Nanobody variants against a DUF3293 domain-containing protein

The target is a DUF3293 domain-containing protein from Betaproteobacteria.

Target sequence: MRAQEVFGDLYQETSYRACLGKSYVDFRVSERSRDQSWFFGNRFVTSWAFISGENPKSIRLTERENEARSRMLLRYLKVINMKYLLGLGIPDSDNWPVESGFFVLNISSIEASRIGRKFRQNAILFFRVLKPVELVWLV

Starting nanobody, numbered sequentially along the chain: QWQLVESGGGLVQAGGSLRLSCTASGFALSTFDTGWYRQTAGNEREWVAFITEEGETAYADSVKGRFTISRDNAKNTVYLQMNSLKPEDTAVYYCAAVDEDLNRQSWGQGTPVTVSS

In silico complex, binder last:
């Protein structure tokens, strides 16, 4: 059974929220690019990836286990000096939990995929300006 | 070692034109995304325009139809042609480039533009 067949709709039916202090912006898979001037404030951002360390391989863990995994991912991003925003994956329905993650800024798809695989994720989101938000399968 | 240097700012009357230049040294702009931002006193920097390494362009709504971004790879320079200038275009203009290998952005020093009524 392929992860894409089991979980593909979940990714399509989720809003990915980038936290911008007191405000936020939501993205969805296949959403077309938007102007950057209101997107990320005064940051020059031409790509991002949404990466979560939670529920690896889409196996639901406890809240405590997921908090530990999110702290590990955050520590890793800091060690390799990646810029990021705090983020959430917010499913449309209650069938899957809200997941914490990170919008890693100005990162290549190759490097983002490497991080996602390190944290045993089935997929990540990748965005390049002027392109739709892409779902990238790691399995 | 890697530098971006802006030039071409100055004082201009409303309705006038200016051409800003951003020249890179130590690296090739053709392999980077490059953009222009501007900042007025007491405010955050505002995005103005970008050109991708592939040559695609986009503009803030406030400057569409008046400003044009372009790149000359032979001169390692990105330009911002500013036409039909308004007093609200008064700002310090900054050039930025994305360093995709190091997950960071590089900024120039800024060039001031004043548009008088």
């Amino acid at each position: 059974m392929r992860a894409q067949e089991v979980f593909g709709d979940l990714y399509q039916e989720t809003s990915y929220r980038a936290c911008l202090g007191k405000s936020y912006v939501d993205f969805r898979v296949s959403e077309r690019s938007r102007d950057q001037s209101w997107f990320f404030g005064n940051r020059f951002v031409t790509s991002w990836a949404f990466i979560s360390g939670e529920n690896p391989k889409s196996i639901r863990l406890t809240e405590r286990e997921n908090e530990a995994r999110s702290r590990m991912l955050l520590r890793y991003l800091k060690v390799i000096n990646m810029k990021y925003l705090l983020g959430l994956g917010i499913p449309d329905s209650d069938n899957w939990p809200v997941e914490s993650g990170f919008f890693v800024l100005n990162i290549s798809s190759i490097e983002a995929s490497r991080i996602g695989r390190k944290f045993r994720q089935n997929a990540i989101l990748f965005f390049r300006v002027l392109k739709p938000v892409e779902l990238v399968w790691l399995v | 070692q890697w530098q971006l240097v802006e030039s071409g700012g100055g004082l201009v009357q409303a309705g006038g034109s200016l051409r800003l230049s951003c020249t890179a040294s130590g690296f090739a702009l053709s392999t980077f995304d490059t953009g222009w931002y501007r900042q007025t006193a007491g405010n955050e920097r505002e995005w103005v325009a970008f050109i991708t390494e592939e040559g695609e362009t986009a503009y803030a709504d406030s400057v569409k139809g008046r400003f044009t971004i372009s790149r000359d790879n032979a001169k390692n320079t990105v330009y911002l042609q500013m036409n039909s200038l308004k007093p609200e275009d008064t700002a310090v203009y900054y050039c930025a480039a994305v360093d995709e290998d190091l997950n960071r952005q590089s900024w120039g020093q800024g060039t001031p533009v004043t548009v008088s009524s």

All the complexes here are computed models, so every binding outcome is a prediction rather than a measurement.

Mutant 1. The binder is changed by T34K in CDR1, and predicted binding is impaired. A short, branched side chain becomes long and positively charged, but neither the starting design nor this mutant can be placed reliably on the target, so no contact explains the loss.

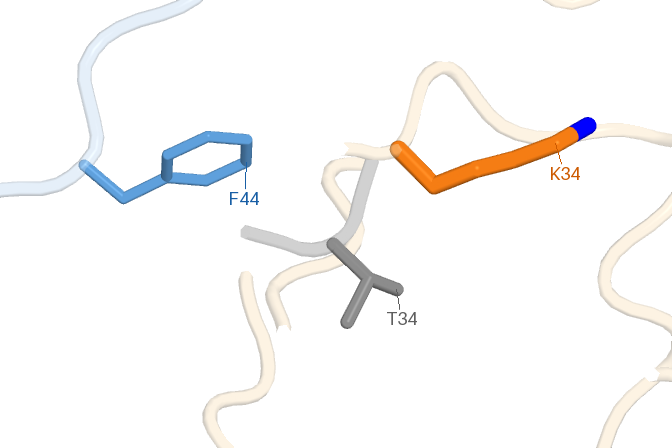
The binder's T34K substitution beside target F44, with the old side chain in gray, the new one in orange and the target in blue. In every panel, a dashed line is a polar contact in that particular model; the description keeps to bonds found in a majority of the models.

Mutant 2. The variant carrying D33Y, G35A and E54L shows poorer predicted binding than the start. It trades two carboxylates in CDR1 and CDR2 for greasier side chains and adds a methyl group at position 35. Its placement is also uncertain, and the three effects cannot be separated.

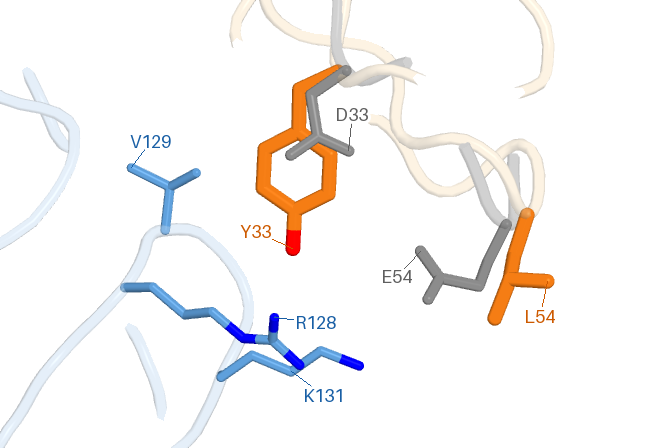
D33Y and E54L near target R128, V129 and K131, with the old binder superposed on the new pose.

Mutant 3. With D33Q, F50N and Y59R, modeled affinity seems lower than that of the starting design. CDR1 loses a negative charge and CDR2 loses two aromatic rings, but without a dependable complex we cannot tell which matters.

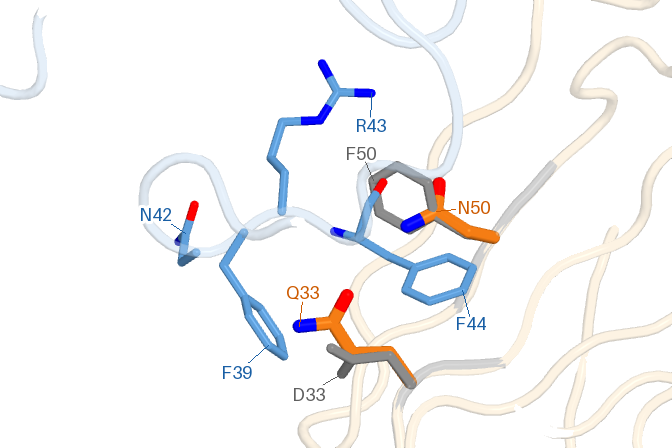
D33Q and F50N near target F39, N42, R43 and F44, with the old binder superposed on the new pose.

Mutant 4. The binder takes T34F, V98F and N103S together, and predicted binding suffers. CDR1 and CDR3 each gain a ring while position 103 gets smaller. The added hydrophobic bulk brings no well-defined binding mode, so we keep the start.

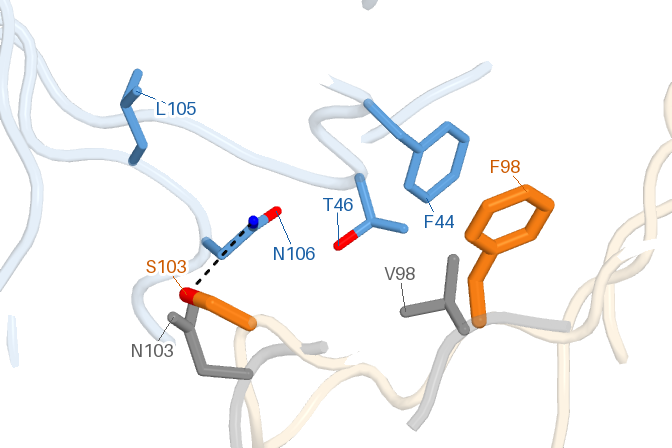
N103S and V98F near target F44, T46, L105 and N106, with the old binder superposed on the new pose.

Mutant 5. The D33K, F50N and Y59A variant shows weaker computed binding than the start. It reverses the charge at binder position 33 and removes the same two CDR2 rings as mutant 3. Those rings may be useful, though both mutants also alter D33 and neither docks convincingly.

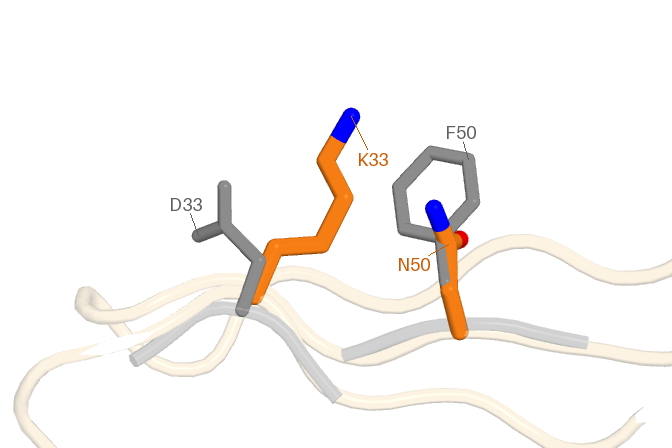
F50N and D33K, with the old binder superposed on the new pose and no target residue near enough to draw.

Mutant 6. For E53D, V98I and N103F, predicted affinity appears lower than for the start. An acidic side chain in CDR2 is shortened and CDR3 becomes more hydrophobic. The geometry remains too uncertain to suggest a cause.

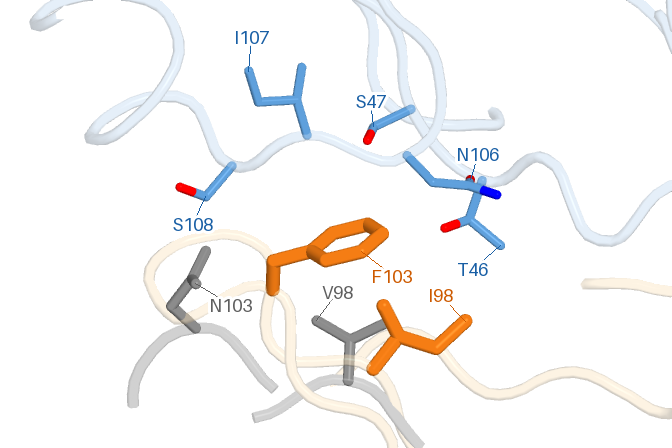
N103F and V98I near target T46, S47, N106, I107 and S108, with the old binder superposed on the new pose.

Mutant 7. The binder is changed by T52M, and what follows is a drop in predicted binding. A small hydroxyl-bearing residue in CDR2 gives way to a flexible thioether, again with no trustworthy contacts to interpret. The start is still the best design so far.

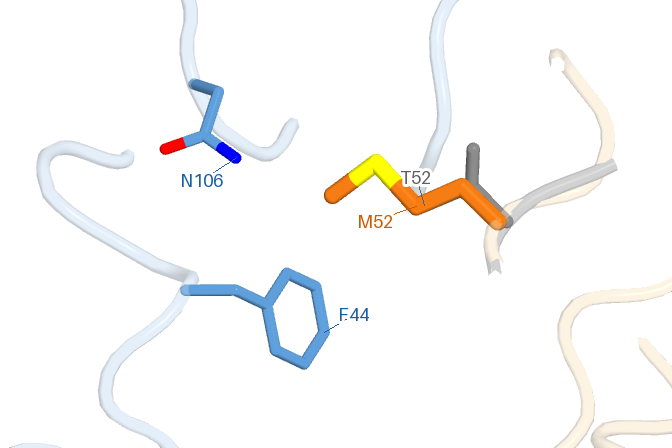
T52M near target F44 and N106, with the old binder superposed on the new pose.

Mutant 8. The E100P variant shows better predicted binding and becomes the best design so far. The complex now has a definite pose, in which P100 of CDR3 rests against target N106 and I107 and its backbone hydrogen-bonds to the backbone of target S108. Proline restricts the main chain, so it may hold CDR3 in a shape that suits this target loop. Shedding the charge could also help, but we have no reliable view of the glutamate for comparison.

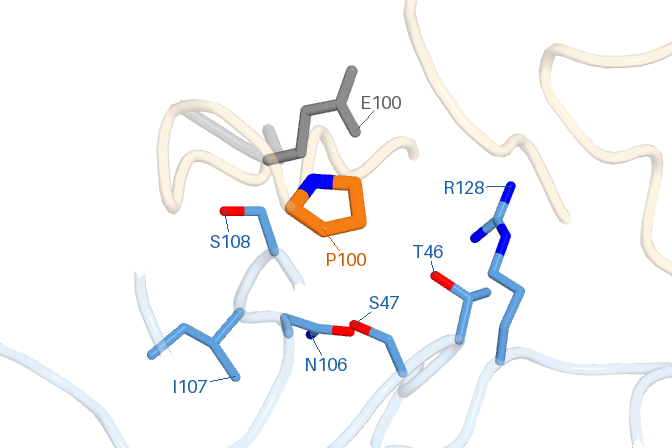
E100P with target T46, S47, N106, I107, S108 and R128.

Mutant 9. With E56A, A96L and A97G added, modeled affinity seems far lower than with E100P alone, and the defined pose is lost. Beforehand, binder E56 in CDR2 lies against target L130 and forms a salt bridge with K131, while in CDR3, A96 contacts target F44 and A97 just grazes it. Alanine cannot keep that salt bridge, leucine may crowd F44, and glycine may loosen the loop. Any of these could contribute, and none of the three substitutions is kept.

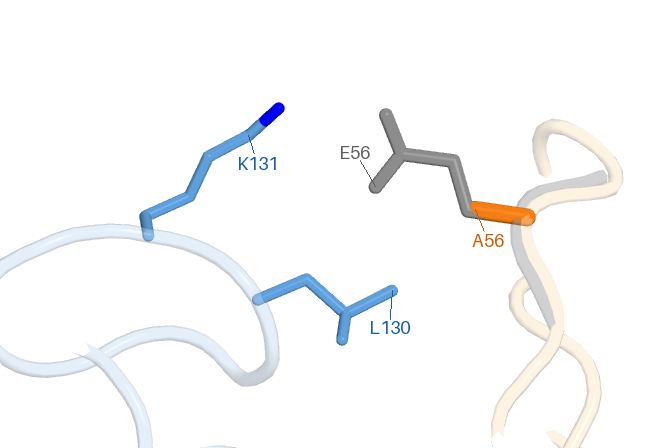
E56A near target L130 and K131, with the variant superposed on the earlier design's pose.

Mutant 10. The E100P binder is changed by Q105E in CDR3, and predicted binding is enhanced. The glutamine only brushes target N106, whereas the glutamate hydrogen-bonds to the backbone of target F44. A carboxylate is a stronger acceptor than an amide, which plausibly helps, and binder D33 also gains contact with F44. The best design so far now carries E100P and Q105E.

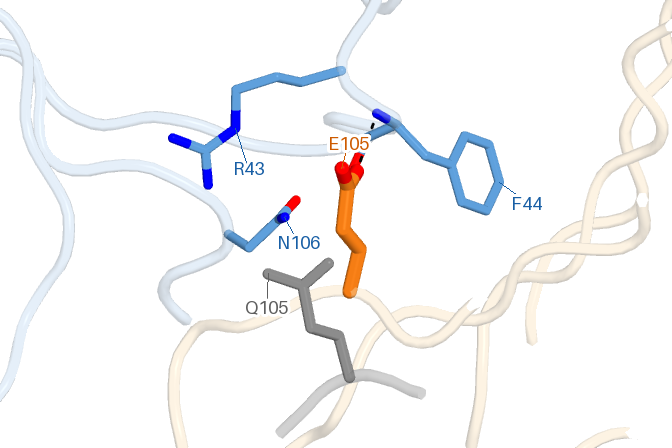
Q105E with target R43, F44 and N106.

Mutant 11. The D33V variant of that design shows far poorer predicted binding. Aspartate and valine both sit against target F44 and T46, but only aspartate hydrogen-bonds to T46 and forms a salt bridge with target R128. Binder E53 picks up a salt bridge to R128, apparently without compensating. In this background the aspartate's particular polar contacts seem valuable, and the best design so far is unchanged.

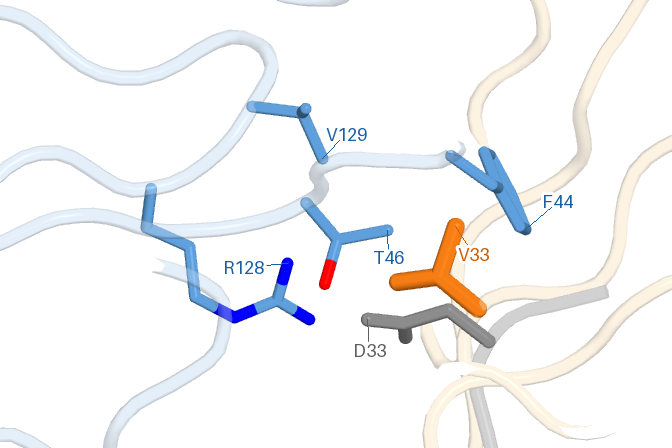
D33V with target F44, T46, R128 and V129.

Mutant 12. With D33V, T34V and N103R together, computed affinity appears far higher than that of the best design so far, and all three are carried forward. In CDR3, N103 contacts target M82 and hydrogen-bonds to the backbone of target K83 and L105. The longer arginine keeps the M82 contact, bonds instead to the backbone of target I80, and reaches a salt bridge with target E111, both on helices. Elsewhere, binder Y37 gains contact with target N42, and P100 again meets target N106 and I107. V33 gives up the same polar bonds as before, and position 34 only grazes target F44 as either threonine or valine. The new salt bridge is an attractive explanation, but N103R is not tested alone. What we can say is that a substitution that is costly by itself, D33V, can belong to a favorable combination.

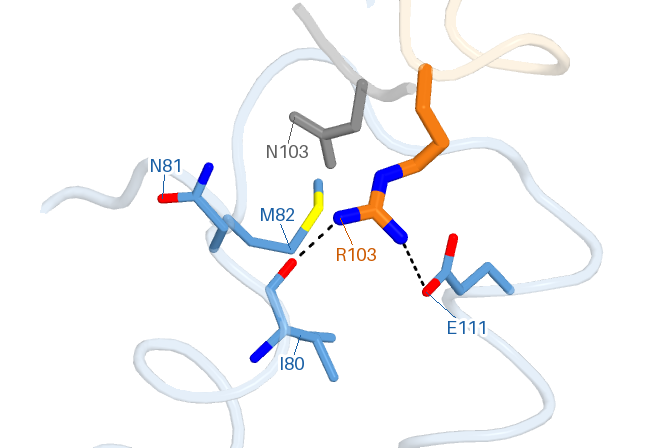
N103R near target I80, N81, M82 and E111, with the old binder superposed on the new pose.

Mutant 13. The binder is changed by V33F, F50M and P100Q, and predicted binding falls far below that of mutant 12. All three original residues make packing contacts with the target: V33 with F44 and T46, F50 with F44, V129 and L130, and P100 with N106 and I107. Phenylalanine may be too large at 33, methionine lacks the flat ring at 50, and glutamine releases proline's restraint. The mutant has no reliable placement, so the blame cannot be divided, and we keep mutant 12.

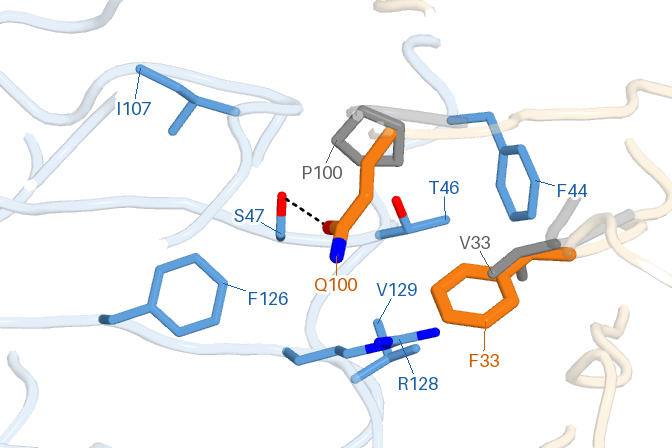
P100Q and V33F with target residues including F44, T46, I107 and R128.

Mutant 14. The V34T variant shows much weaker predicted binding than mutant 12 and no longer docks in a defined way. This reversion isolates one of that mutant's substitutions and shows that V34 matters in this background. Its marginal contact with target F44 does not explain so large an effect. Threonine is nearly the same shape, with a hydroxyl replacing a methyl, so perhaps the nonpolar side chain supports the conformation of CDR1. The valine stays.

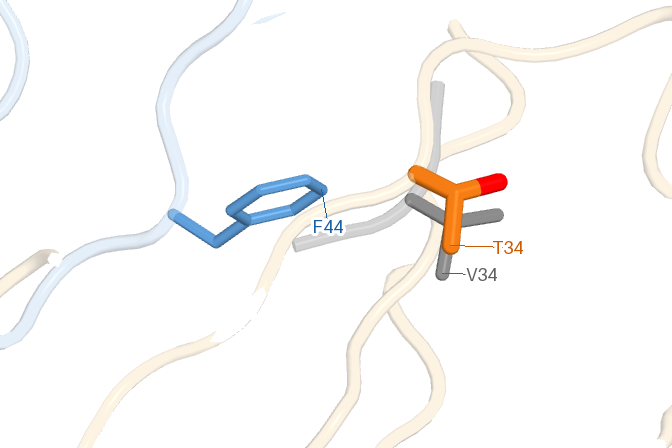
V34T with target F44.

Mutant 15. With V33E, modeled affinity seems far lower than that of the best design so far, and the pose becomes uncertain. The valine fits against target F44 and T46. One might expect glutamate to recover the salt bridge that D33 makes with target R128, but negative charge is evidently not enough. Its extra methylene may put the carboxylate in the wrong place for this site.

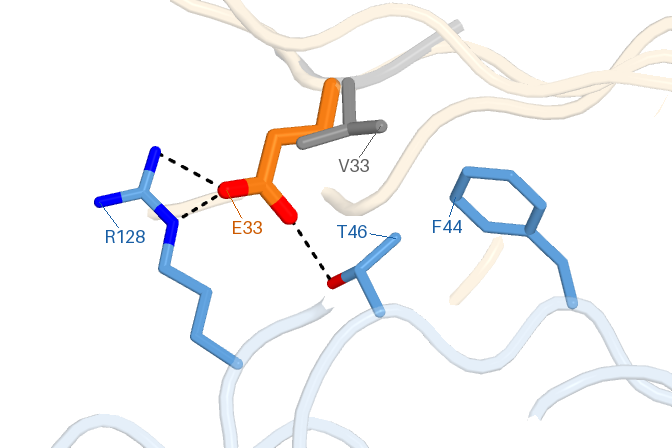
V33E with target F44, T46 and R128.

The best design overall is mutant 12, which carries D33V, T34V, E100P, N103R and Q105E. Its predicted binding ranks far above that of the start, and its interface is modeled with confidence.

Final sequence: QWQLVESGGGLVQAGGSLRLSCTASGFALSTFVVGWYRQTAGNEREWVAFITEEGETAYADSVKGRFTISRDNAKNTVYLQMNSLKPEDTAVYYCAAVDPDLRRESWGQGTPVTVSS

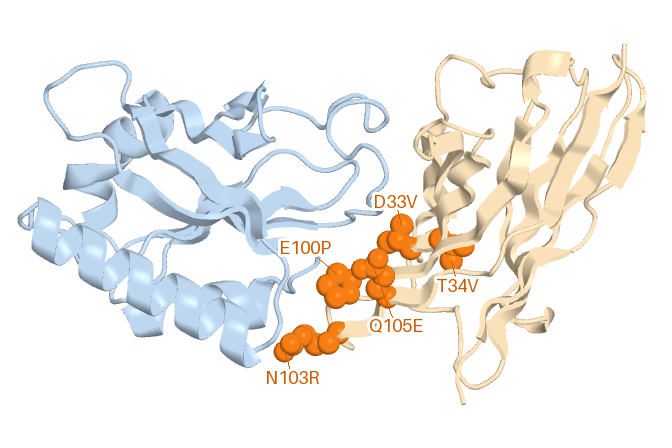
The whole final complex, with the target in pale blue, the binder in pale orange and the side chains that differ from the start as orange spheres.

Against this target, the predictions favor a binder that surrounds target F44 with nonpolar surface, using compact side chains at V33, A96 and V98 and aromatic ones at Y37, F50 and W107. The framework takes part, since binder Y37 also hydrogen-bonds to the backbone of target R43 and binder W47 lies against target Q36 and S37. The models prefer proline at binder position 100, against target N106 and I107, and valine at 34 despite its slight contact.

Around that center they favor complementary charges, with binder E53, E56 and E105 paired to target R128, K131 and K83, respectively, and binder R103 paired to target E111. Binder D61 remains close to the like-charged target D35, a possible liability that no mutant tests.

The predictions argue against lysine or threonine at binder position 34, glutamate at 33, and exchanging D33 for valine without the accompanying T34V and N103R. Less certainly, because the substitutions come in groups, they also disfavor bulky residues at 33 or 96 and the loss of the F50 ring or the E56 charge.